# Nanobody variants against a Roadblock/LC7 domain-containing protein

The target was a Roadblock/LC7 domain-containing protein from Cyanobacteriota.

Target sequence: MTINTAKLESILQNFVTGTSEVQGAALVSPDGLPLASSLPSEMDEERVSAMSAAMLSLGERIGSELSRGFLDRIYVEGEQGYGILTNCGEYAVLLVLASKAAKQGVLLLEIKRVIPELKSALDPIRKISGAYDESSQVDE

Starting nanobody, numbered sequentially along the chain: QLQLVESGGGLVQAGGSLRLSCTASGSTLVMGWFRQGPGKEREFVAYIIWSFGNTYYADSVKGRFTISRDNAKNTLYLQMNSLKSEDTAVYYCAALYVHKKLNIVWGKGTRVTVSS

Backbone model:
């Protein structure tokens, strides 16, 4: 239990600290539940997660009803920076918050680089089979 | 805490069929079936993404086994057809769910024995 969250949070923390102009990241379920995050302390993880799920829901509807296909990415560009929502496997999306100084091309490349790590750590087979589950060694 | 209750295991002749059931006490992100045969490690059989219904199968069971769900009953099914002796195993239901954080839960298992 804790081990699975710790790995995902470690990947996100390394991504946020290691990528210029990234201010935070969160993995969110389609139902708006936080799976893992590395967000500034003043941001409410549950609220961020709910907003991410709402974006996902509308994006999937546009994809299906307007024949654009499965959702890949949504960009929100504001006066203070970017919010980028990227499909991250079968039951998660990745929200990345970046400053206005971020170059979109570089940011996209870094997001594409981290997605396989997150997908591997989120793989239902690996999560359930215990390939990443070390909870059997930890007291409750 | 989420609980899983399996049923439907038993003794069956090779070539026969069984249907396993697993009822969850609450909402899940992913549910699936794993199995552990005598002297073997637990292996993946099939899973379903609960919200969207996407299904995935191990190569060894494709075309013979069908995973499905009943949302109203929070129940997962595994229809096993054309059973072989190598399908003999304890079958475990498993779920990935969120309670404060991401959690995994296993059922106690149901035994399937395929006789020749």
């Amino acid at each position: 239990m804790t081990i699975n969250t710790a790995k995902l949070e470690s990947i996100l923390q390394n991504f946020v600290t290691g990528t210029s102009e990234v201010q935070g990241a969160a993995l969110v379920s389609p139902d708006g539940l936080p799976l893992a995050s590395s967000l500034p302390s003043e941001m409410d993880e549950e609220r961020v997660s709910a907003m991410s799920a709402a974006m996902l829901s509308l994006g999937e509807r546009i994809g299906s009803e307007l024949s654009r296909g499965f959702l890949d990415r949504i960009y929100v560009e504001g006066e203070q920076g970017y919010g980028i929502l990227t499909n991250c496997g079968e039951y998660a999306v990745l929200l990345v918050l970046a400053s206005k100084a971020a170059k979109q091309g570089v940011l996209l490349l870094e997001i594409k680089r981290v997605i396989p790590e997150l997908k591997s750590a989120l793989d239902p087979i690996r999560k359930i089979s215990g390939a990443y589950d070390e909870s059997s060694q930890v007291d409750e | 805490q989420l609980q899983l209750v399996e049923s439907g295991g038993g003794l069956v002749q090779a070539g026969g069929s069984l249907r396993l059931s697993c009822t969850a006490s609450g909402s899940t992100l992913v549910m699936g079936w794993f199995r552990q045969g005598p002297g073997k490690e637990r292996e993946f059989v099939a899973y379903i993404i609960w919200s969207f219904g996407n299904t995935y199968y191990a190569d060894s069971v494709k075309g013979r086994f069908t995973i499905s769900r009943d949302n109203a009953k929070n129940t997962l099914y595994l229809q096993m057809n054309s059973l072989k002796s190598e399908d003999t195993a304890v079958y475990y239901c498993a779920a990935l769910y969120v309670h404060k954080k991401l959690n995994i839960v296993w059922g106690k298992g149901t035994r399937v024995t395929v006789s020749s």

All structures and binding changes were computed predictions, not laboratory measurements.

## Binder position 51 and target Pro30

When Ser51→Arg was introduced into the starting binder, predicted affinity rose. Serine had only grazed target Asp31, whereas arginine lay against target Pro30, hydrogen-bonded to its backbone and formed a salt bridge with target Glu60. The longer reach apparently outweighed the loss of binder Tyr47's hydrogen bond to target Glu90 and binder Phe52's contact with Pro30. This variant became the running best.

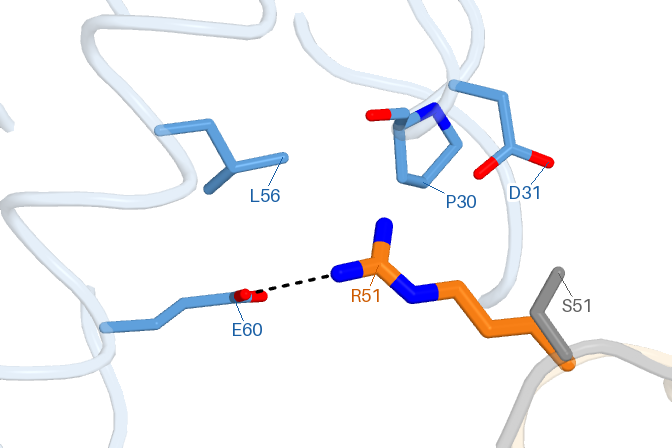
Ser51→Arg, with the old side chain in gray, the new one in orange and target Pro30, Asp31, Leu56 and Glu60 in blue. These views use one predicted model apiece and draw its polar contacts as dashes; only those that persist from model to model count as bonds in the text.

With Arg51→Lys made in the running best, modelled binding stayed about the same. Lysine kept the hydrogen bond to target Pro30, and binder Phe52 took over the packing against that proline. The salt bridge to target Glu60 disappeared, suggesting that it contributed little. Arg51 was retained.

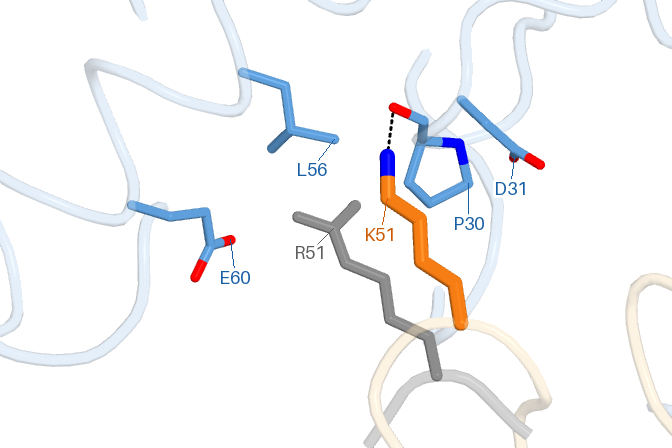
Arg51→Lys beside target Pro30, Asp31, Leu56 and Glu60.

The Arg51→Tyr mutation was predicted to be affinity-neutral and was not adopted. Tyrosine and binder Phe52 both rested on target Pro30, while binder Leu102 gained contact with target Ile3 and binder Ala94 left target Ile128. Arginine, lysine and tyrosine all reached Pro30, so length probably mattered more than charge.

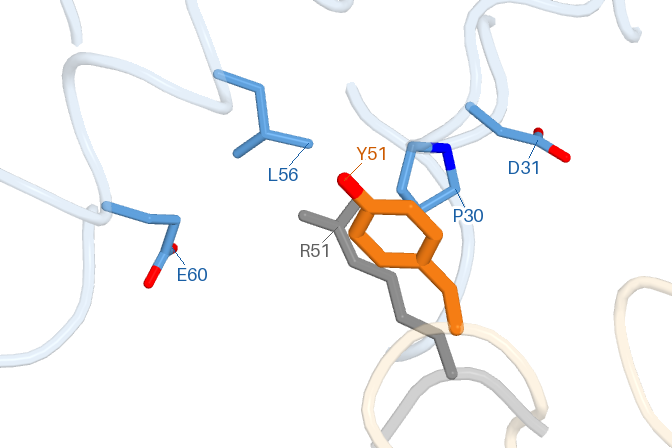
Arg51→Tyr beside target Pro30, Asp31, Leu56 and Glu60.

## The target helix around Pro124

When Leu96→Ile was put into the running best, predicted affinity fell sharply. Leucine had fitted against target Tyr91 and Lys127, but the mutant could not be placed reliably on the target. Isoleucine branches closer to the backbone and may have been the wrong shape here despite its similar hydrophobicity. Leu96 stayed.

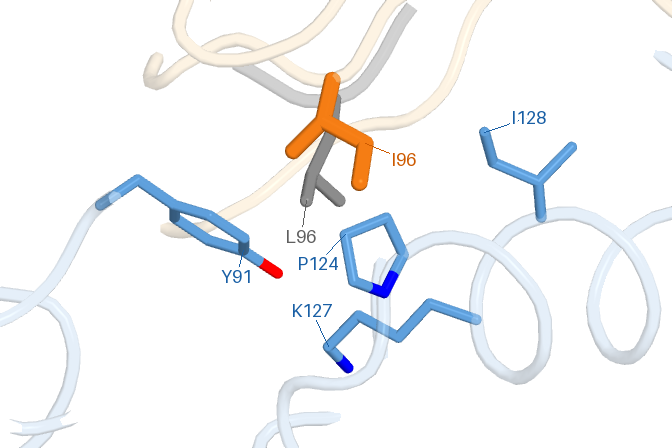
Leu96→Ile with target Tyr91, Pro124, Lys127 and Ile128.

With Tyr47→Phe, computed binding went down steeply, and tyrosine was kept. Its ring had covered target Pro124 and Ile125, whereas the mutant gave no trustworthy bound structure. Only a hydroxyl was removed, and it had no hydrogen bond to the target in the running best, so the contacts did not explain the loss.

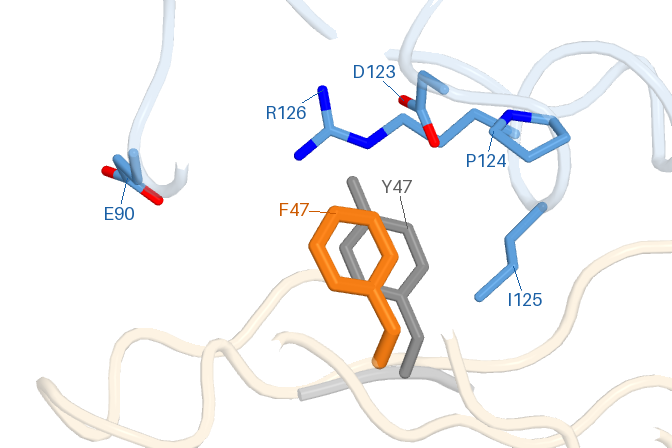
Tyr47→Phe with target Glu90, Pro124, Ile125 and their neighbours.

## Binder position 52 and target Glu90

The Phe52→Asn mutation was predicted to enhance affinity and joined the running best. Phenylalanine had made only marginal contact with target Glu60 and Glu90. Asparagine hydrogen-bonded to Glu90, as binder Asn54 now did too, although binder Arg51 lost its bond to the target Pro30 backbone. A small polar residue plausibly suited these acidic surroundings better than a bulky ring.

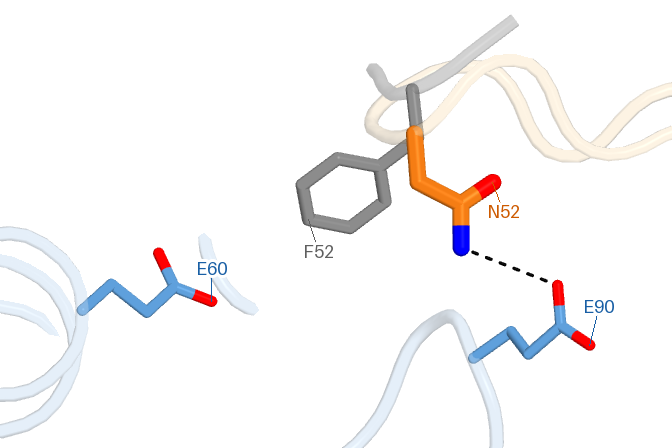
Phe52→Asn near target Glu60 and Glu90.

When Asn52→Thr followed, predicted affinity held, and Asn52 was retained. Threonine gave up the hydrogen bond and scarcely reached target Glu90. The preceding gain therefore probably owed more to replacing phenylalanine than to that particular bond.

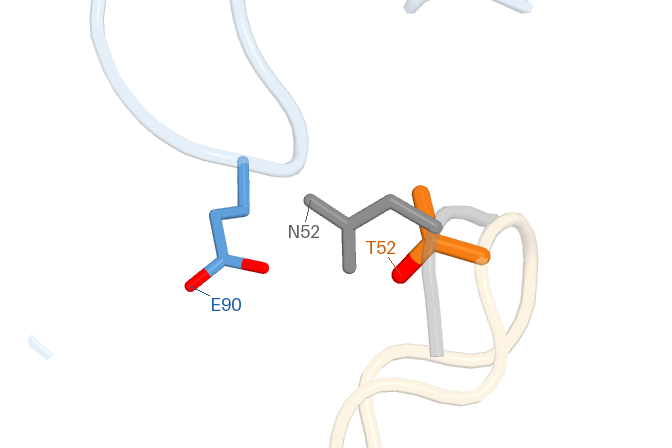
Asn52→Thr near target Glu90.

## The target's N-terminus

With Asn103→Phe, modelled binding went down, and the mutation was dropped. Asparagine had lightly brushed target Met1 and Thr2, while phenylalanine settled against Thr2. The added contact did not explain the decline, though a large hydrophobic ring may have been poorly buried beside a chain end.

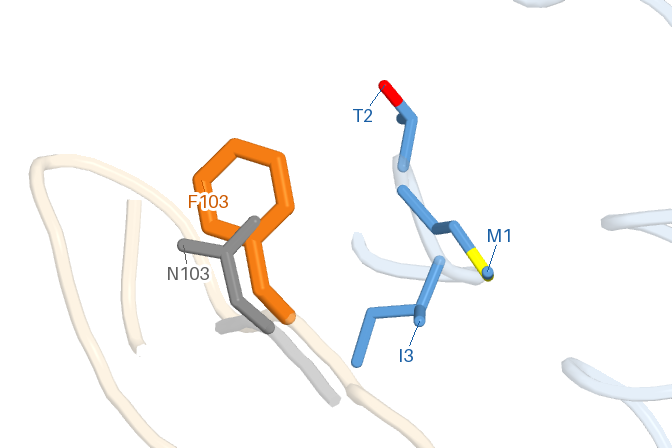
Asn103→Phe with target Met1, Thr2 and Ile3.

The Ile104→Ala mutation was computed to be affinity-enhancing and was carried forward. Isoleucine had pressed against target Ile3, Lys127 and Ile128, whereas alanine only skimmed Lys127, Ile128 and Ala131. However, binder Lys101 gained contact with target Thr5, and binder Leu102 with target Leu35 and Tyr91. Removing bulk may have let the neighbouring binder loop seat more closely.

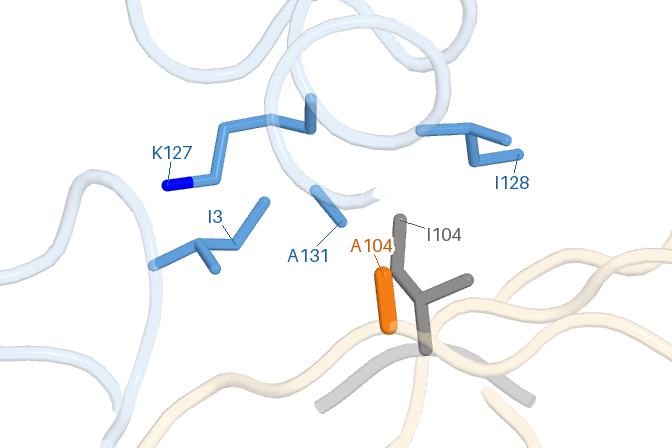
Ile104→Ala with target Ile3, Lys127, Ile128 and Ala131.

## Around target Glu90, Glu9 and Glu45

When Asn54→Tyr was introduced, predicted affinity fell, so Asn54 stayed. Tyrosine lost asparagine's hydrogen bond to target Glu90, and binder Tyr56 no longer packed against that glutamate. A new hydrogen bond from binder Arg42 to target Tyr132 apparently did not offset the disturbance to this polar cluster.

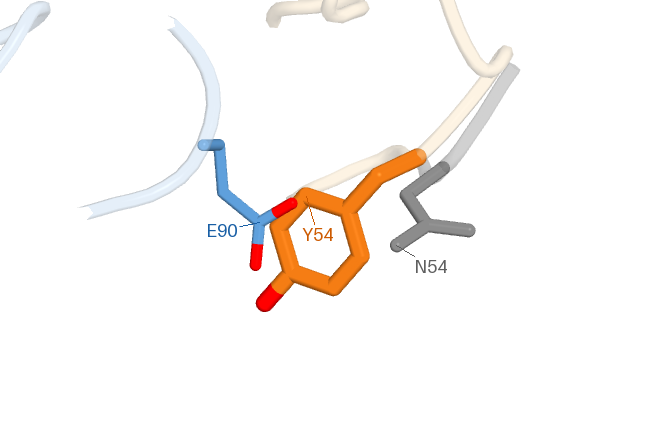
Asn54→Tyr near target Glu90.

With Lys101→Asp, computed binding went down, leaving the running best unchanged. Lysine had formed salt bridges with target Glu9 and Glu45 and lain along target Thr5 and Ala36. The shorter aspartate only grazed target Thr2 and Thr5, and its negative charge presumably suited the glutamates poorly. Binder Asn52 also lost its hydrogen bond and binder Leu102 some of its packing, although binder Ala104 gained contact with target Met1 and Ile3.

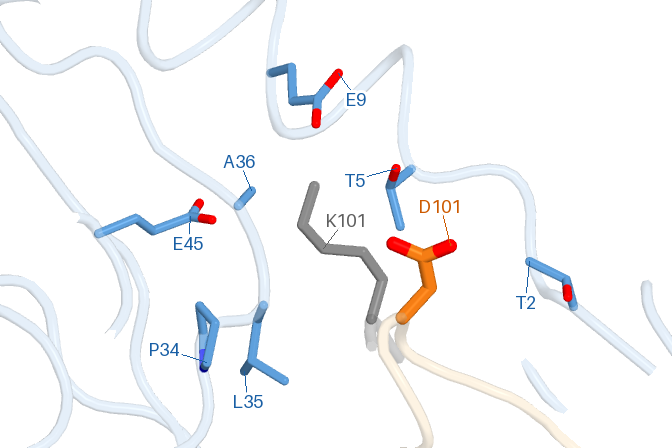
Lys101→Asp with target residues including Thr5, Glu9, Ala36 and Glu45.

The Lys100→Arg mutation was neutral in the prediction and was not kept. Both side chains made only glancing contact with target Pro34, consistent with a peripheral position where one basic residue could replace another.

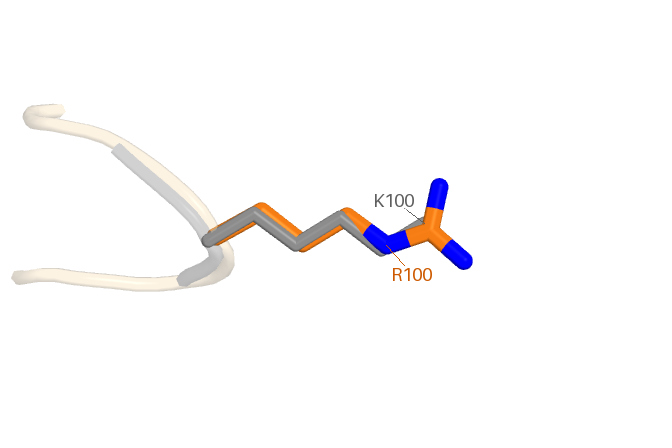
Lys100→Arg, with no target residue close enough to be drawn.

When Ile49→Thr was put into the binder, predicted affinity fell, and isoleucine was retained. Both residues sat against target Glu90, but in the mutant binder Asn52 lost its hydrogen bond there and binder Lys101 its packing with target Thr5. Binder Leu102 and Ala104 gained contact with target Ile3. The larger nonpolar side chain may have supported the interface better, although its own contacts did not show why.

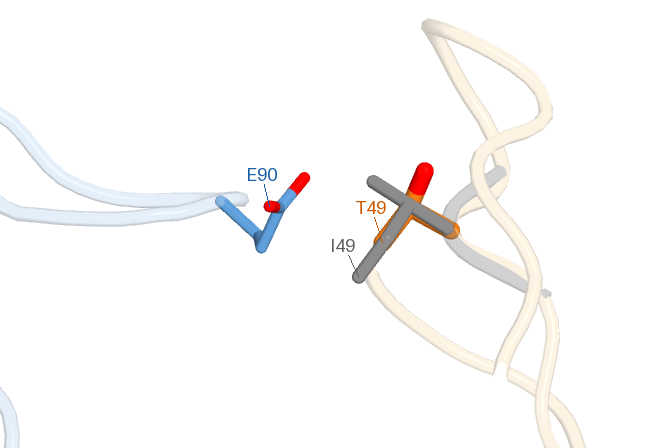
Ile49→Thr near target Glu90.

With Lys101→Arg, modelled binding stayed level, and Lys101 remained. Arginine lost the packing against target Ala36 but preserved the contact with target Thr5 and the salt bridges to Glu9 and Glu45. Together with the aspartate step, this suggested that positive charge on a long side chain was the useful feature.

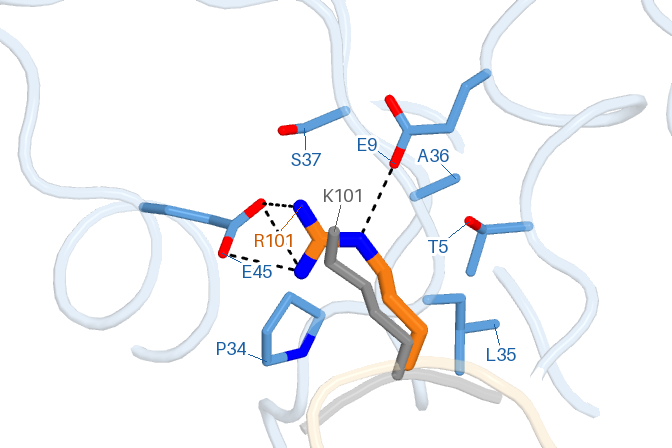
Lys101→Arg with target residues including Thr5, Glu9, Ala36 and Glu45.

The Asn52→Ser mutation was predicted to be affinity-neutral and was not adopted. Like threonine, serine hardly met target Glu90 and lacked asparagine's hydrogen bond, again implying that a small polar residue was sufficient.

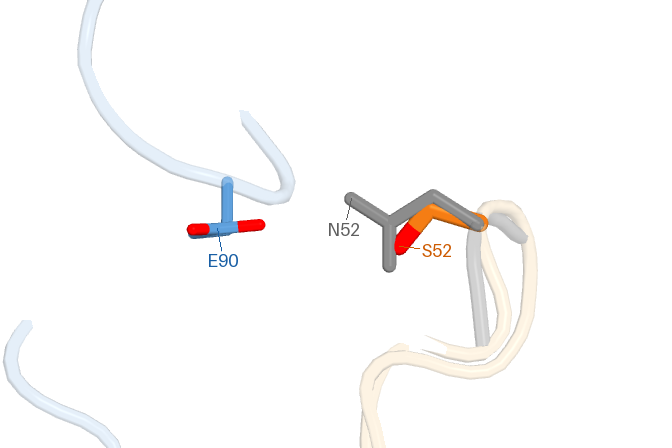
Asn52→Ser near target Glu90.

## The surface around target Ile128

When Ala94→Val was introduced, predicted affinity held, and Ala94 stayed. Both side chains rested against target Ile128, and in the mutant binder Trp106 added a hydrogen bond to that residue's backbone. The site appeared to accept a little more hydrophobic bulk without benefiting from it.

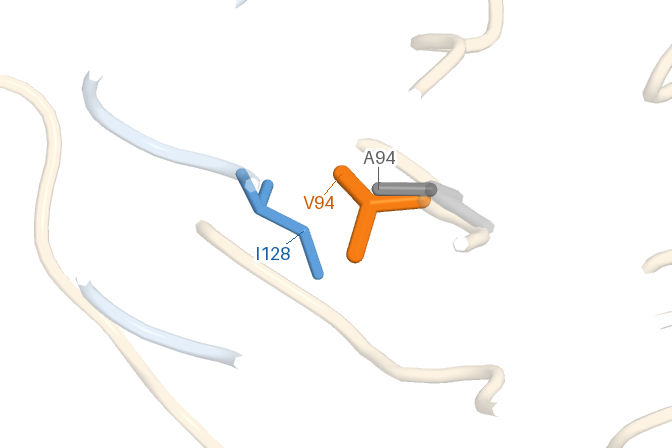
Ala94→Val beside target Ile128.

## The interface as a whole

The best design overall carried Ser51→Arg, Phe52→Asn and Ile104→Ala. It was predicted to bind far better than the starting nanobody, and its interface was modelled with confidence.

Final sequence: QLQLVESGGGLVQAGGSLRLSCTASGSTLVMGWFRQGPGKEREFVAYIIWRNGNTYYADSVKGRFTISRDNAKNTLYLQMNSLKSEDTAVYYCAALYVHKKLNAVWGKGTRVTVSS

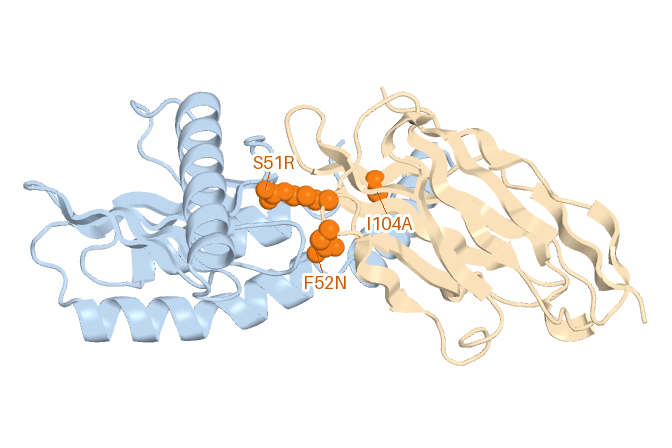
The final complex, with the target in pale blue, the binder in pale orange and side chains that differ from the start as orange spheres.

The predictions favored a hydrophobic and aromatic binder surface over target Tyr91, Pro124, Ile125 and Ile128. Binder Leu96 and Tyr47 were its most sensitive tested positions, while binder Leu29, Val30, Phe34, Phe44, Leu102 and Trp106 also made contact there but were not varied. Around target Glu90, the preferred binder residues were nonpolar Ile49, hydrogen-bonding Asn54 and a small polar residue at 52. Elsewhere, the predictions favored a side chain at 51 long enough to reach target Pro30, lysine or arginine at 101 facing target Glu9 and Glu45, and alanine over isoleucine at 104.

They disfavored aromatic rings at binder positions 52, 54 and 103, negative charge at 101, threonine at 49, and even the conservative mutations Leu96→Ile and Tyr47→Phe.